# A minibinder against a metal-sensitive transcriptional repressor

The site on this metal-sensitive transcriptional repressor poses a mixed chemical problem: its helices expose nonpolar side chains among charged ones, mostly glutamates. A binder has to cover the greasy surface while accommodating groups that are costly to take out of water.

The target sequence is: MKQCMNSENLHRRLKKIIGQVQAIDRMIDEDVPCEDVLAQLNAAKSALHKVGQVVLEGHISHCVRDGLEHGDPEETIARFTKAVERFANMI

The starting binder, a helical protein of 75 residues, is: MSARERWRRRARELPSASPREVLIEAVDAFAEVLREGGPLDEALEVLEEAARILEAQGDHRLARLLRRLVRRARQ

Here is the predicted structure of the unmutated complex.
Amino acid sequence: MKQCMNSENLHRRLKKIIGQVQAIDRMIDEDVPCEDVLAQLNAAKSALHKVGQVVLEGHISHCVRDGLEHGDPEETIARFTKAVERFANMI
Amino acid sequence: MSARERWRRRARELPSASPREVLIEAVDAFAEVLREGGPLDEALEVLEEAARILEAQGDHRLARLLRRLVRRARQ
Repeated sequence: MKQCMNSENLHRRLKKIIGQVQAIDRMIDEDVPCEDVLAQLNAAKSALHKVGQVVLEGHISHCVRDGLEHGDPEETIARFTKAVERFANMI
Repeated sequence: MSARERWRRRARELPSASPREVLIEAVDAFAEVLREGGPLDEALEVLEEAARILEAQGDHRLARLLRRLVRRARQ
């Protein structure tokens, strides 16, 4: 099993988001007001953004730090750049 | 004390540190800014400041890589 505290935290957060999305799916069939569906979609989006932040933090503490301490800094920064760029796109 | 302020204090000592230590400290501060709820742009400013330190140390290649990261993240 891969290793890090972030896996347990990530799974817990994702389980909650799965429940949120399932609740939204049910709301579609229940004639819930549009504004209530949008509020729930926004909450799920915010929760996903937090998951992305946790993934990036884990990448930093395990991959980026290790690569800067023991590996090739240029290759390490290239991978870090890709991760940060993808996180930035989540807005 | 905020992660940004801790970084600024540490950064005053970084010009005499190795480029590798500059990078490690900057990346750690970047993560701390995000953890405290700061916007990505604030975290990116840490990396810009680290790039300036690296440039002043003569490590133009690592400075350029950090500046490229910041530029791509802001597109």

All structures and outcomes here are computed rather than measured, with each effect judged by comparing predicted interfaces. Every replacement is in the binder, and each candidate is built on the running best and compared with it.

(1) The pair p.Leu47Met and p.Arg72Leu underperforms badly in silico. In the starting binder, Leu47 on helix 3 touches target Phe80, while Arg72 on helix 4 lies against target Thr81 and forms a salt bridge with Glu85. Leucine cannot make that bridge, but the candidate cannot be placed reliably on the target, and either replacement could be responsible.

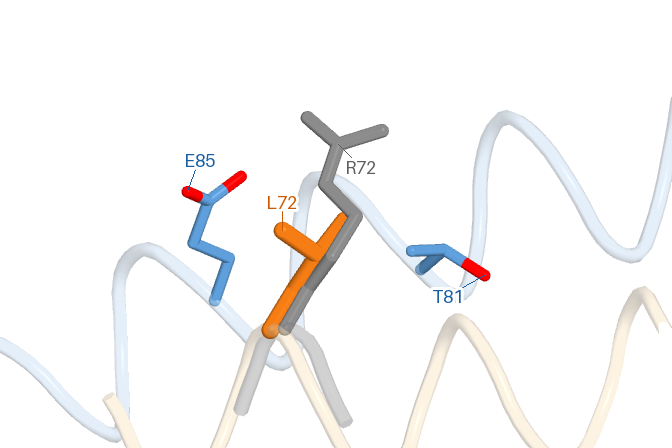
The p.Arg72Leu replacement is shown with the old side chain in gray, the new one in orange, and target Thr81 and Glu85 in blue. Each close-up shows one of several predicted models, with close polar atoms joined by dashes; the discussion ignores those that don't recur across predictions.

(2) On helix 4, p.Leu69Gln is predicted to be very harmful. The leucine covers target Phe80, Thr81 and Val84, whereas glutamine yields no trustworthy binding arrangement. A polar amide is probably a poor partner for this largely nonpolar patch.

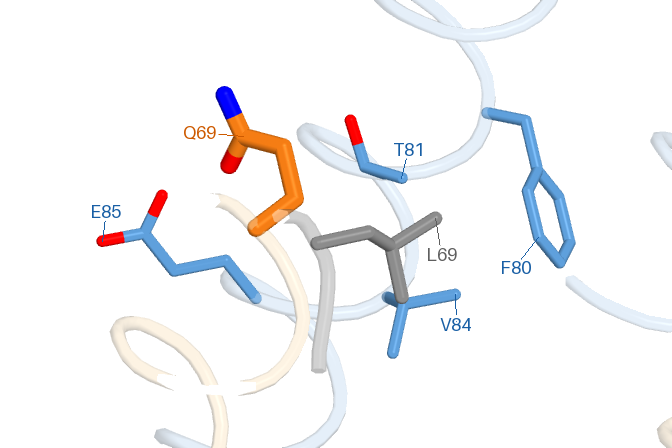
The p.Leu69Gln replacement appears with target Phe80, Thr81, Val84 and Glu85.

(3) With p.Leu34Ala on helix 2, the candidate greatly underperforms in silico. Binder Leu34 rests against target Gln53 and makes a backbone hydrogen bond to it. Alanine could still offer that backbone, yet the binder's placement becomes uncertain, which suggests that the larger side chain matters.

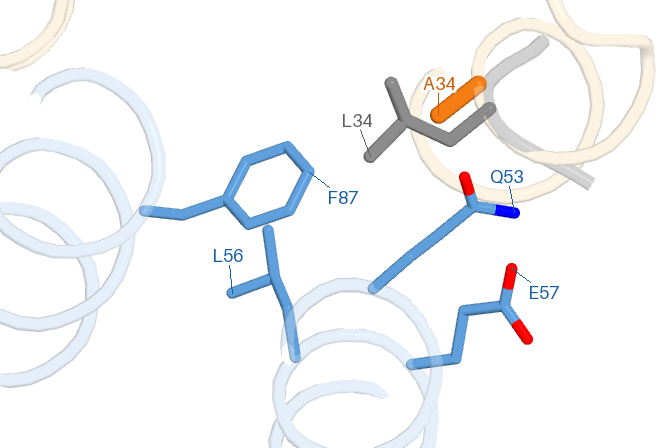
The p.Leu34Ala candidate is overlaid on the earlier pose, beside target Gln53, Leu56, Glu57 and Phe87.

(4) Combining p.Leu23Phe and p.Leu34Tyr, both on helix 2, is predicted to do severe harm. Binder Leu23 meets target Leu68 and Ile77, and binder Leu34 meets target Gln53. Aromatic rings may be too bulky at one or both positions, though there is no dependable complex to inspect.

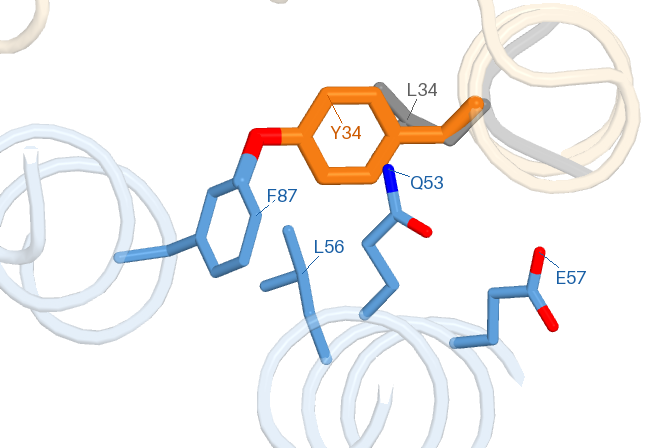
Target Gln53, Leu56, Glu57 and Phe87 are drawn around p.Leu34Tyr.

(5) The candidate carrying p.Arg8Glu and p.Ala31Lys outperforms the starting binder in silico by a wide margin. Binder position 8, on helix 1, has no persistent target contact before or after. On helix 2, Ala31 touches only target Ile60; lysine keeps that contact, reaches target Glu57 and hydrogen-bonds to target Ser61. A long hydrocarbon stem with a positive tip plausibly suits this border between nonpolar and acidic surface, although this comparison cannot apportion the credit. Both replacements enter the running best.

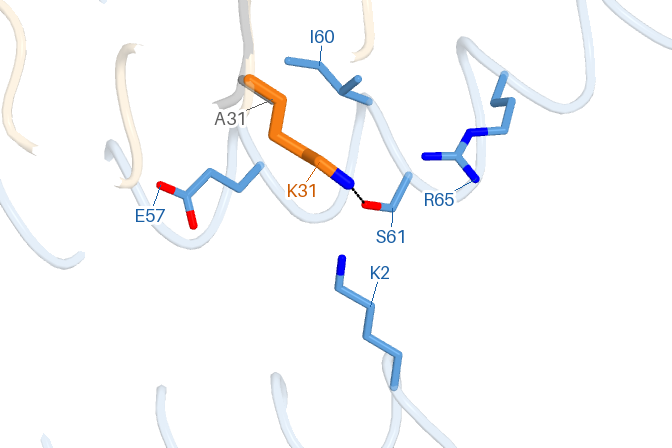
The p.Ala31Lys replacement is seen with target Glu57, Ile60, Ser61 and Arg65.

(6) Together, p.Ile24Leu and p.Leu69Glu are predicted to be harmful. At binder position 24, on helix 2, either side chain touches target Arg65, Leu68 and Glu69. The binder's new Glu69, however, gives up target Phe80 and Val84 and sits near target Glu85. Lost nonpolar contact and charge repulsion are the likely costs, despite a salt bridge gained between binder Arg35 and target Glu57.

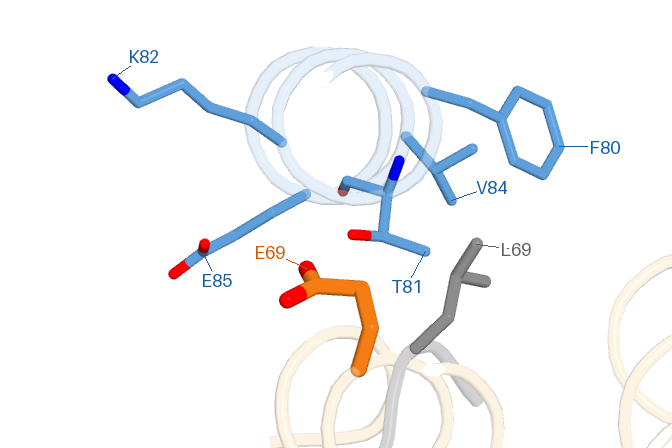
The p.Leu69Glu replacement appears with target Phe80, Thr81, Val84 and Glu85.

(7) The helix 4 replacement p.Arg61Gln underperforms heavily in silico. Arginine forms a salt bridge with target Glu74, while glutamine stays in contact through a neutral hydrogen bond. Binder Leu47 also leaves target Phe80. The charge pairing appears to supply something that a hydrogen bond alone does not.

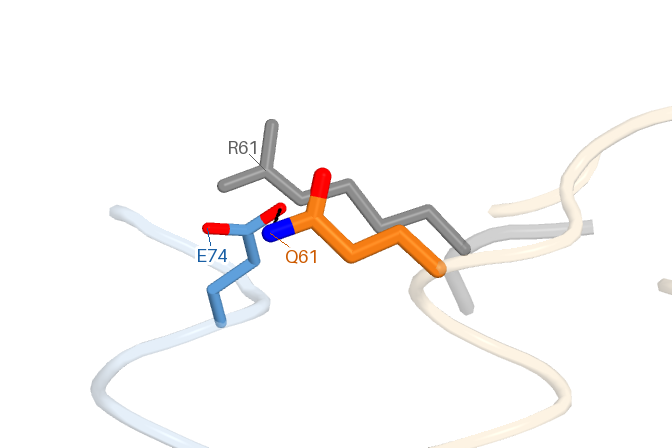
Target Glu74 is drawn beside p.Arg61Gln.

(8) Reversing a charge with p.Lys31Glu is predicted to be very harmful. Glutamate retains the contacts with target Ile60 and Ser61 and even forms a salt bridge with target Arg65, but it no longer touches target Glu57. Elsewhere, binder Leu47 loses target Phe80 and binder Arg72 loses its bridge to target Glu85, while binder Arg35 gains one to target Glu57. An acid here seems to unsettle the wider interface, new ion pairs notwithstanding.

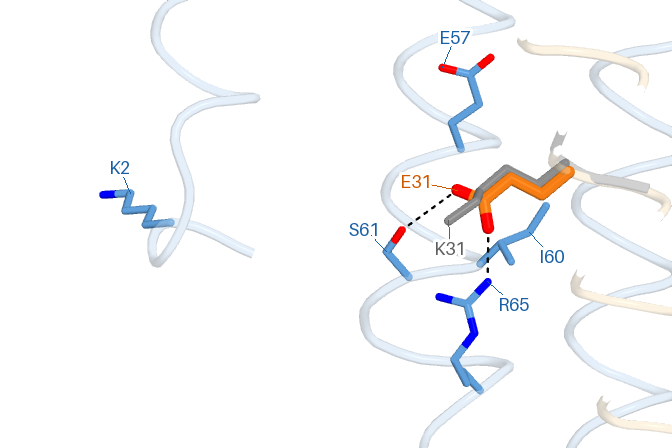
The p.Lys31Glu replacement is shown among target Glu57, Ile60, Ser61 and Arg65.

(9) With p.Leu66Met and p.Leu69Tyr on helix 4, the candidate underperforms sharply in silico. Methionine settles against target Ile77, which binder Leu66 only grazes. Tyrosine keeps target Thr81 but loses Phe80 and Val84, as glutamate does in candidate 6. Poor fit at binder position 69 is therefore the likelier cause.

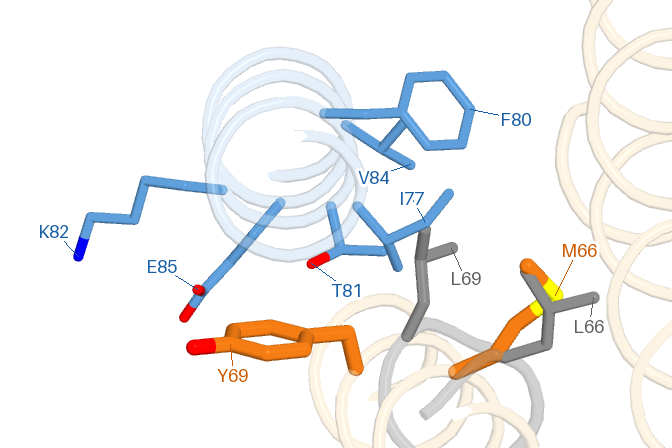
Both p.Leu69Tyr and p.Leu66Met appear with target Ile77, Phe80, Thr81 and Val84.

(10) Severe harm is predicted for p.Phe30Lys with p.Arg61Lys. Binder Phe30, on helix 2, spans target Ile60, Phe80 and Val84, and binder Arg61 pairs with target Glu74. No convincing complex emerges after the change. Position 61 stays positive, so putting a charge into the nonpolar cluster is the stronger suspect, though neither replacement is tested alone.

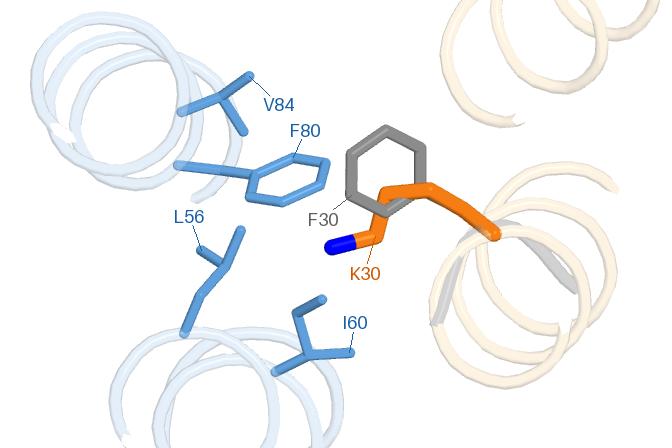
The candidate with p.Phe30Lys is overlaid on the earlier pose, near target Leu56, Ile60, Phe80 and Val84.

(11) The helix 2 pair p.Leu23Pro and p.Lys31Trp greatly underperforms in silico. Proline keeps target Leu68, loses Ile77 and may strain the helix. Tryptophan lies across target Gln53, Glu57 and Ile60 without the hydrogen bond to Ser61. Binder Leu34, Leu40 and Leu47 also lose interactions, so the damage may be widely spread.

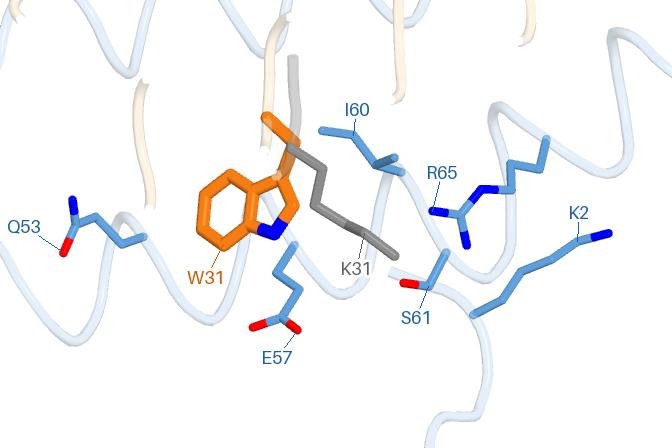
Target Gln53, Glu57, Ile60 and Ser61 are drawn around p.Lys31Trp.

(12) By itself, p.Arg72Tyr is predicted to be very harmful. Arginine engages target Thr81 and Glu85, whereas tyrosine finds no lasting partner. The binder shifts, and its Leu47 leaves target Phe80. The long, positive side chain probably helps hold helix 4 in register.

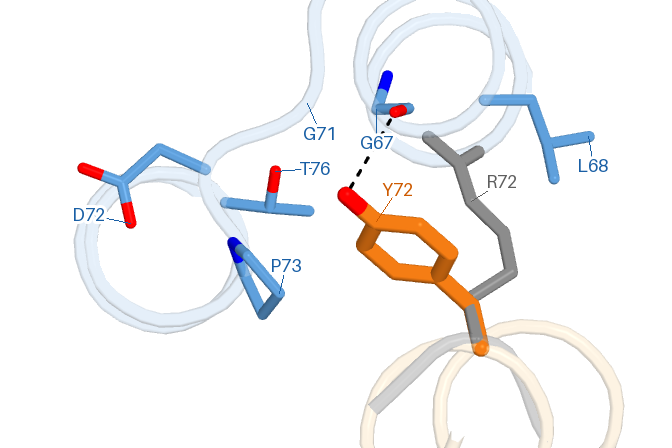
For p.Arg72Tyr, the old binder is overlaid on the new pose, near target Gly67, Leu68, Gly71, Asp72, Pro73 and Thr76.

(13) On helix 2, p.Arg20Glu underperforms in silico. Arginine leans on target Leu68 and hydrogen-bonds to the backbone of target Leu68 and Glu69. Glutamate only brushes Leu68, and its inability to donate hydrogen bonds to backbone carbonyls may explain the loss.

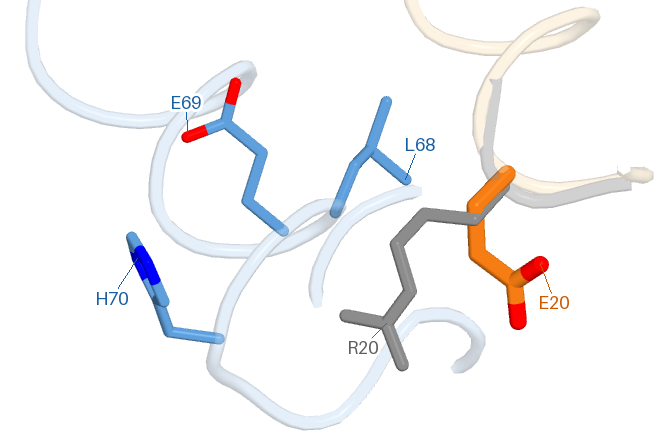
The p.Arg20Glu replacement is seen with target Leu68, Glu69 and His70.

(14) Pairing p.Val27Ala with p.Arg72Lys is predicted to be severely harmful. Binder Val27, on helix 2, nestles among target Ile60, Val64, Leu68 and Phe80, while binder Arg72 bridges to target Glu85. Alanine may leave a cavity and lysine may pair less well, but the modelled complex is too uncertain to tell.

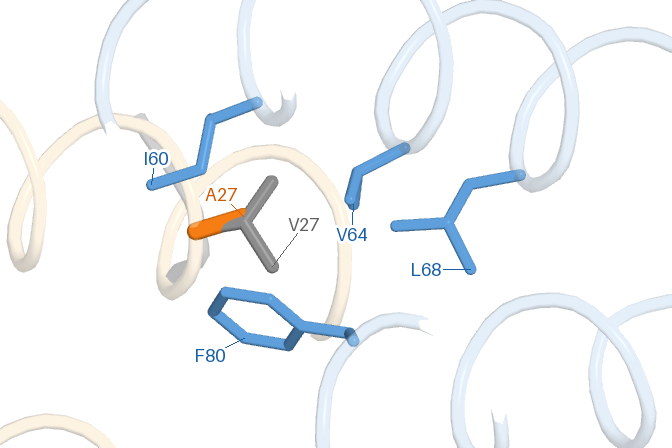
Target Ile60, Val64, Leu68 and Phe80 are drawn around p.Val27Ala.

(15) The helix 3 replacement p.Leu47Ile outperforms the running best in silico. Isoleucine makes less contact with target Phe80 than leucine does, while binder Leu66 now rests against target Ile77. The local contact does not explain the gain; branching nearer the backbone perhaps adjusts how the binder's helices sit together. This replacement is carried forward.

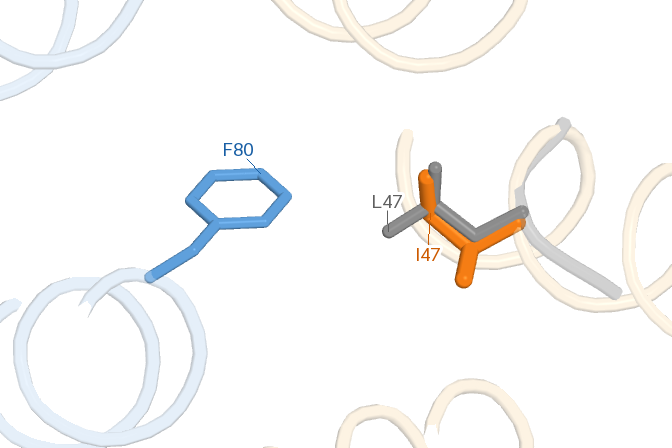
The p.Leu47Ile replacement appears beside target Phe80.

(16) On helix 1, p.Ser16Gly is predicted to be harmless, with no clear benefit. Neither residue keeps in contact with the target, which fits the unchanged result. The running best retains serine.

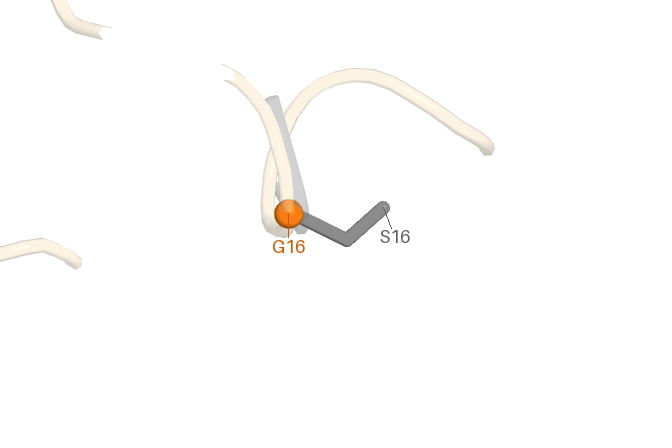
The p.Ser16Gly replacement is shown with no target residue near enough to draw.

(17) The candidate with p.Lys31Ala and p.Leu65Ala underperforms in silico. Binder Ala31 keeps target Ile60 but loses Glu57 and the hydrogen bond to Ser61. On helix 4, binder Ala65 keeps target Ile77 but loses Glu74. From this comparison alone, either truncation could be responsible.

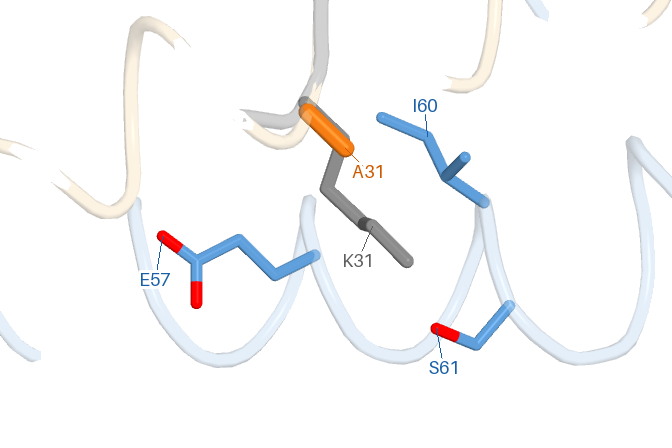
Target Glu57, Ile60 and Ser61 are drawn with p.Lys31Ala.

(18) Together, p.Glu49Asp and p.Leu65Ala roughly match the running best in silico, and neither is kept. Binder position 49, on helix 3, has no sustained target contact with either acid. Binder Ala65 again loses target Glu74, while binder Leu62 picks up target Pro73, as it also does in candidate 17. Since this truncation is tolerated here, that earlier loss most likely comes from removing binder Lys31.

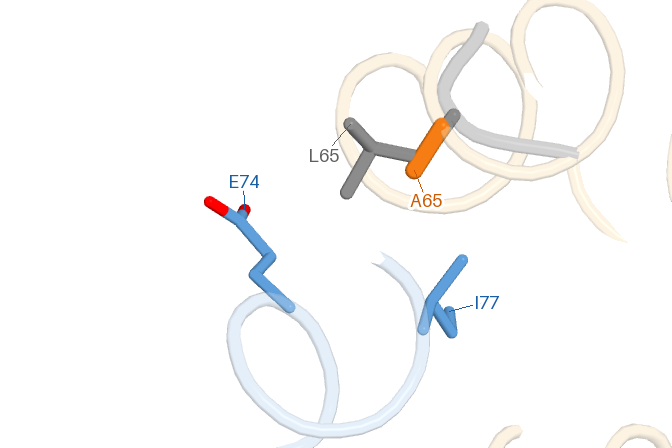
The p.Leu65Ala replacement is seen with target Glu74 and Ile77.

The overall best is candidate 15, which carries p.Arg8Glu, p.Ala31Lys and p.Leu47Ile. It far outperforms the starting binder in silico, and its interface is predicted with confidence.

Its sequence is: MSARERWERRARELPSASPREVLIEAVDAFKEVLREGGPLDEALEVIEEAARILEAQGDHRLARLLRRLVRRARQ

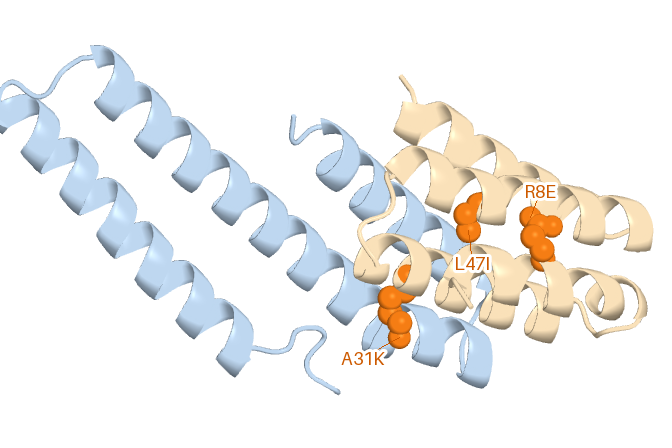
The whole final complex shows the target in pale blue, the binder in pale orange and the side chains that differ from the start as orange spheres.

The predictions favor a closely fitted nonpolar center, with binder Leu23, Val27, Phe30 and Leu69 covering target Ile60, Val64, Leu68, Ile77, Phe80 and Val84. The evidence is strongest for binder Leu69, as the others are changed only in pairs. Elsewhere on the binder, leucine is preferred at position 34 and isoleucine at 47, while position 65 appears to tolerate alanine.

Around that center, the predictions favor long, positive binder side chains: Arg20 at the backbone of target Leu68, Lys31 by target Glu57 and Ser61, Arg61 at target Glu74, and Arg72 by target Thr81 and Glu85. Binder Asp28 and Arg35 add modelled salt bridges to target Arg65 and Glu57, respectively, though neither is varied. The binder changes they discourage are acids at positions 20 and 31, loss of the positive charge at 61 or 72, and polar, undersized or oversized side chains in the nonpolar center.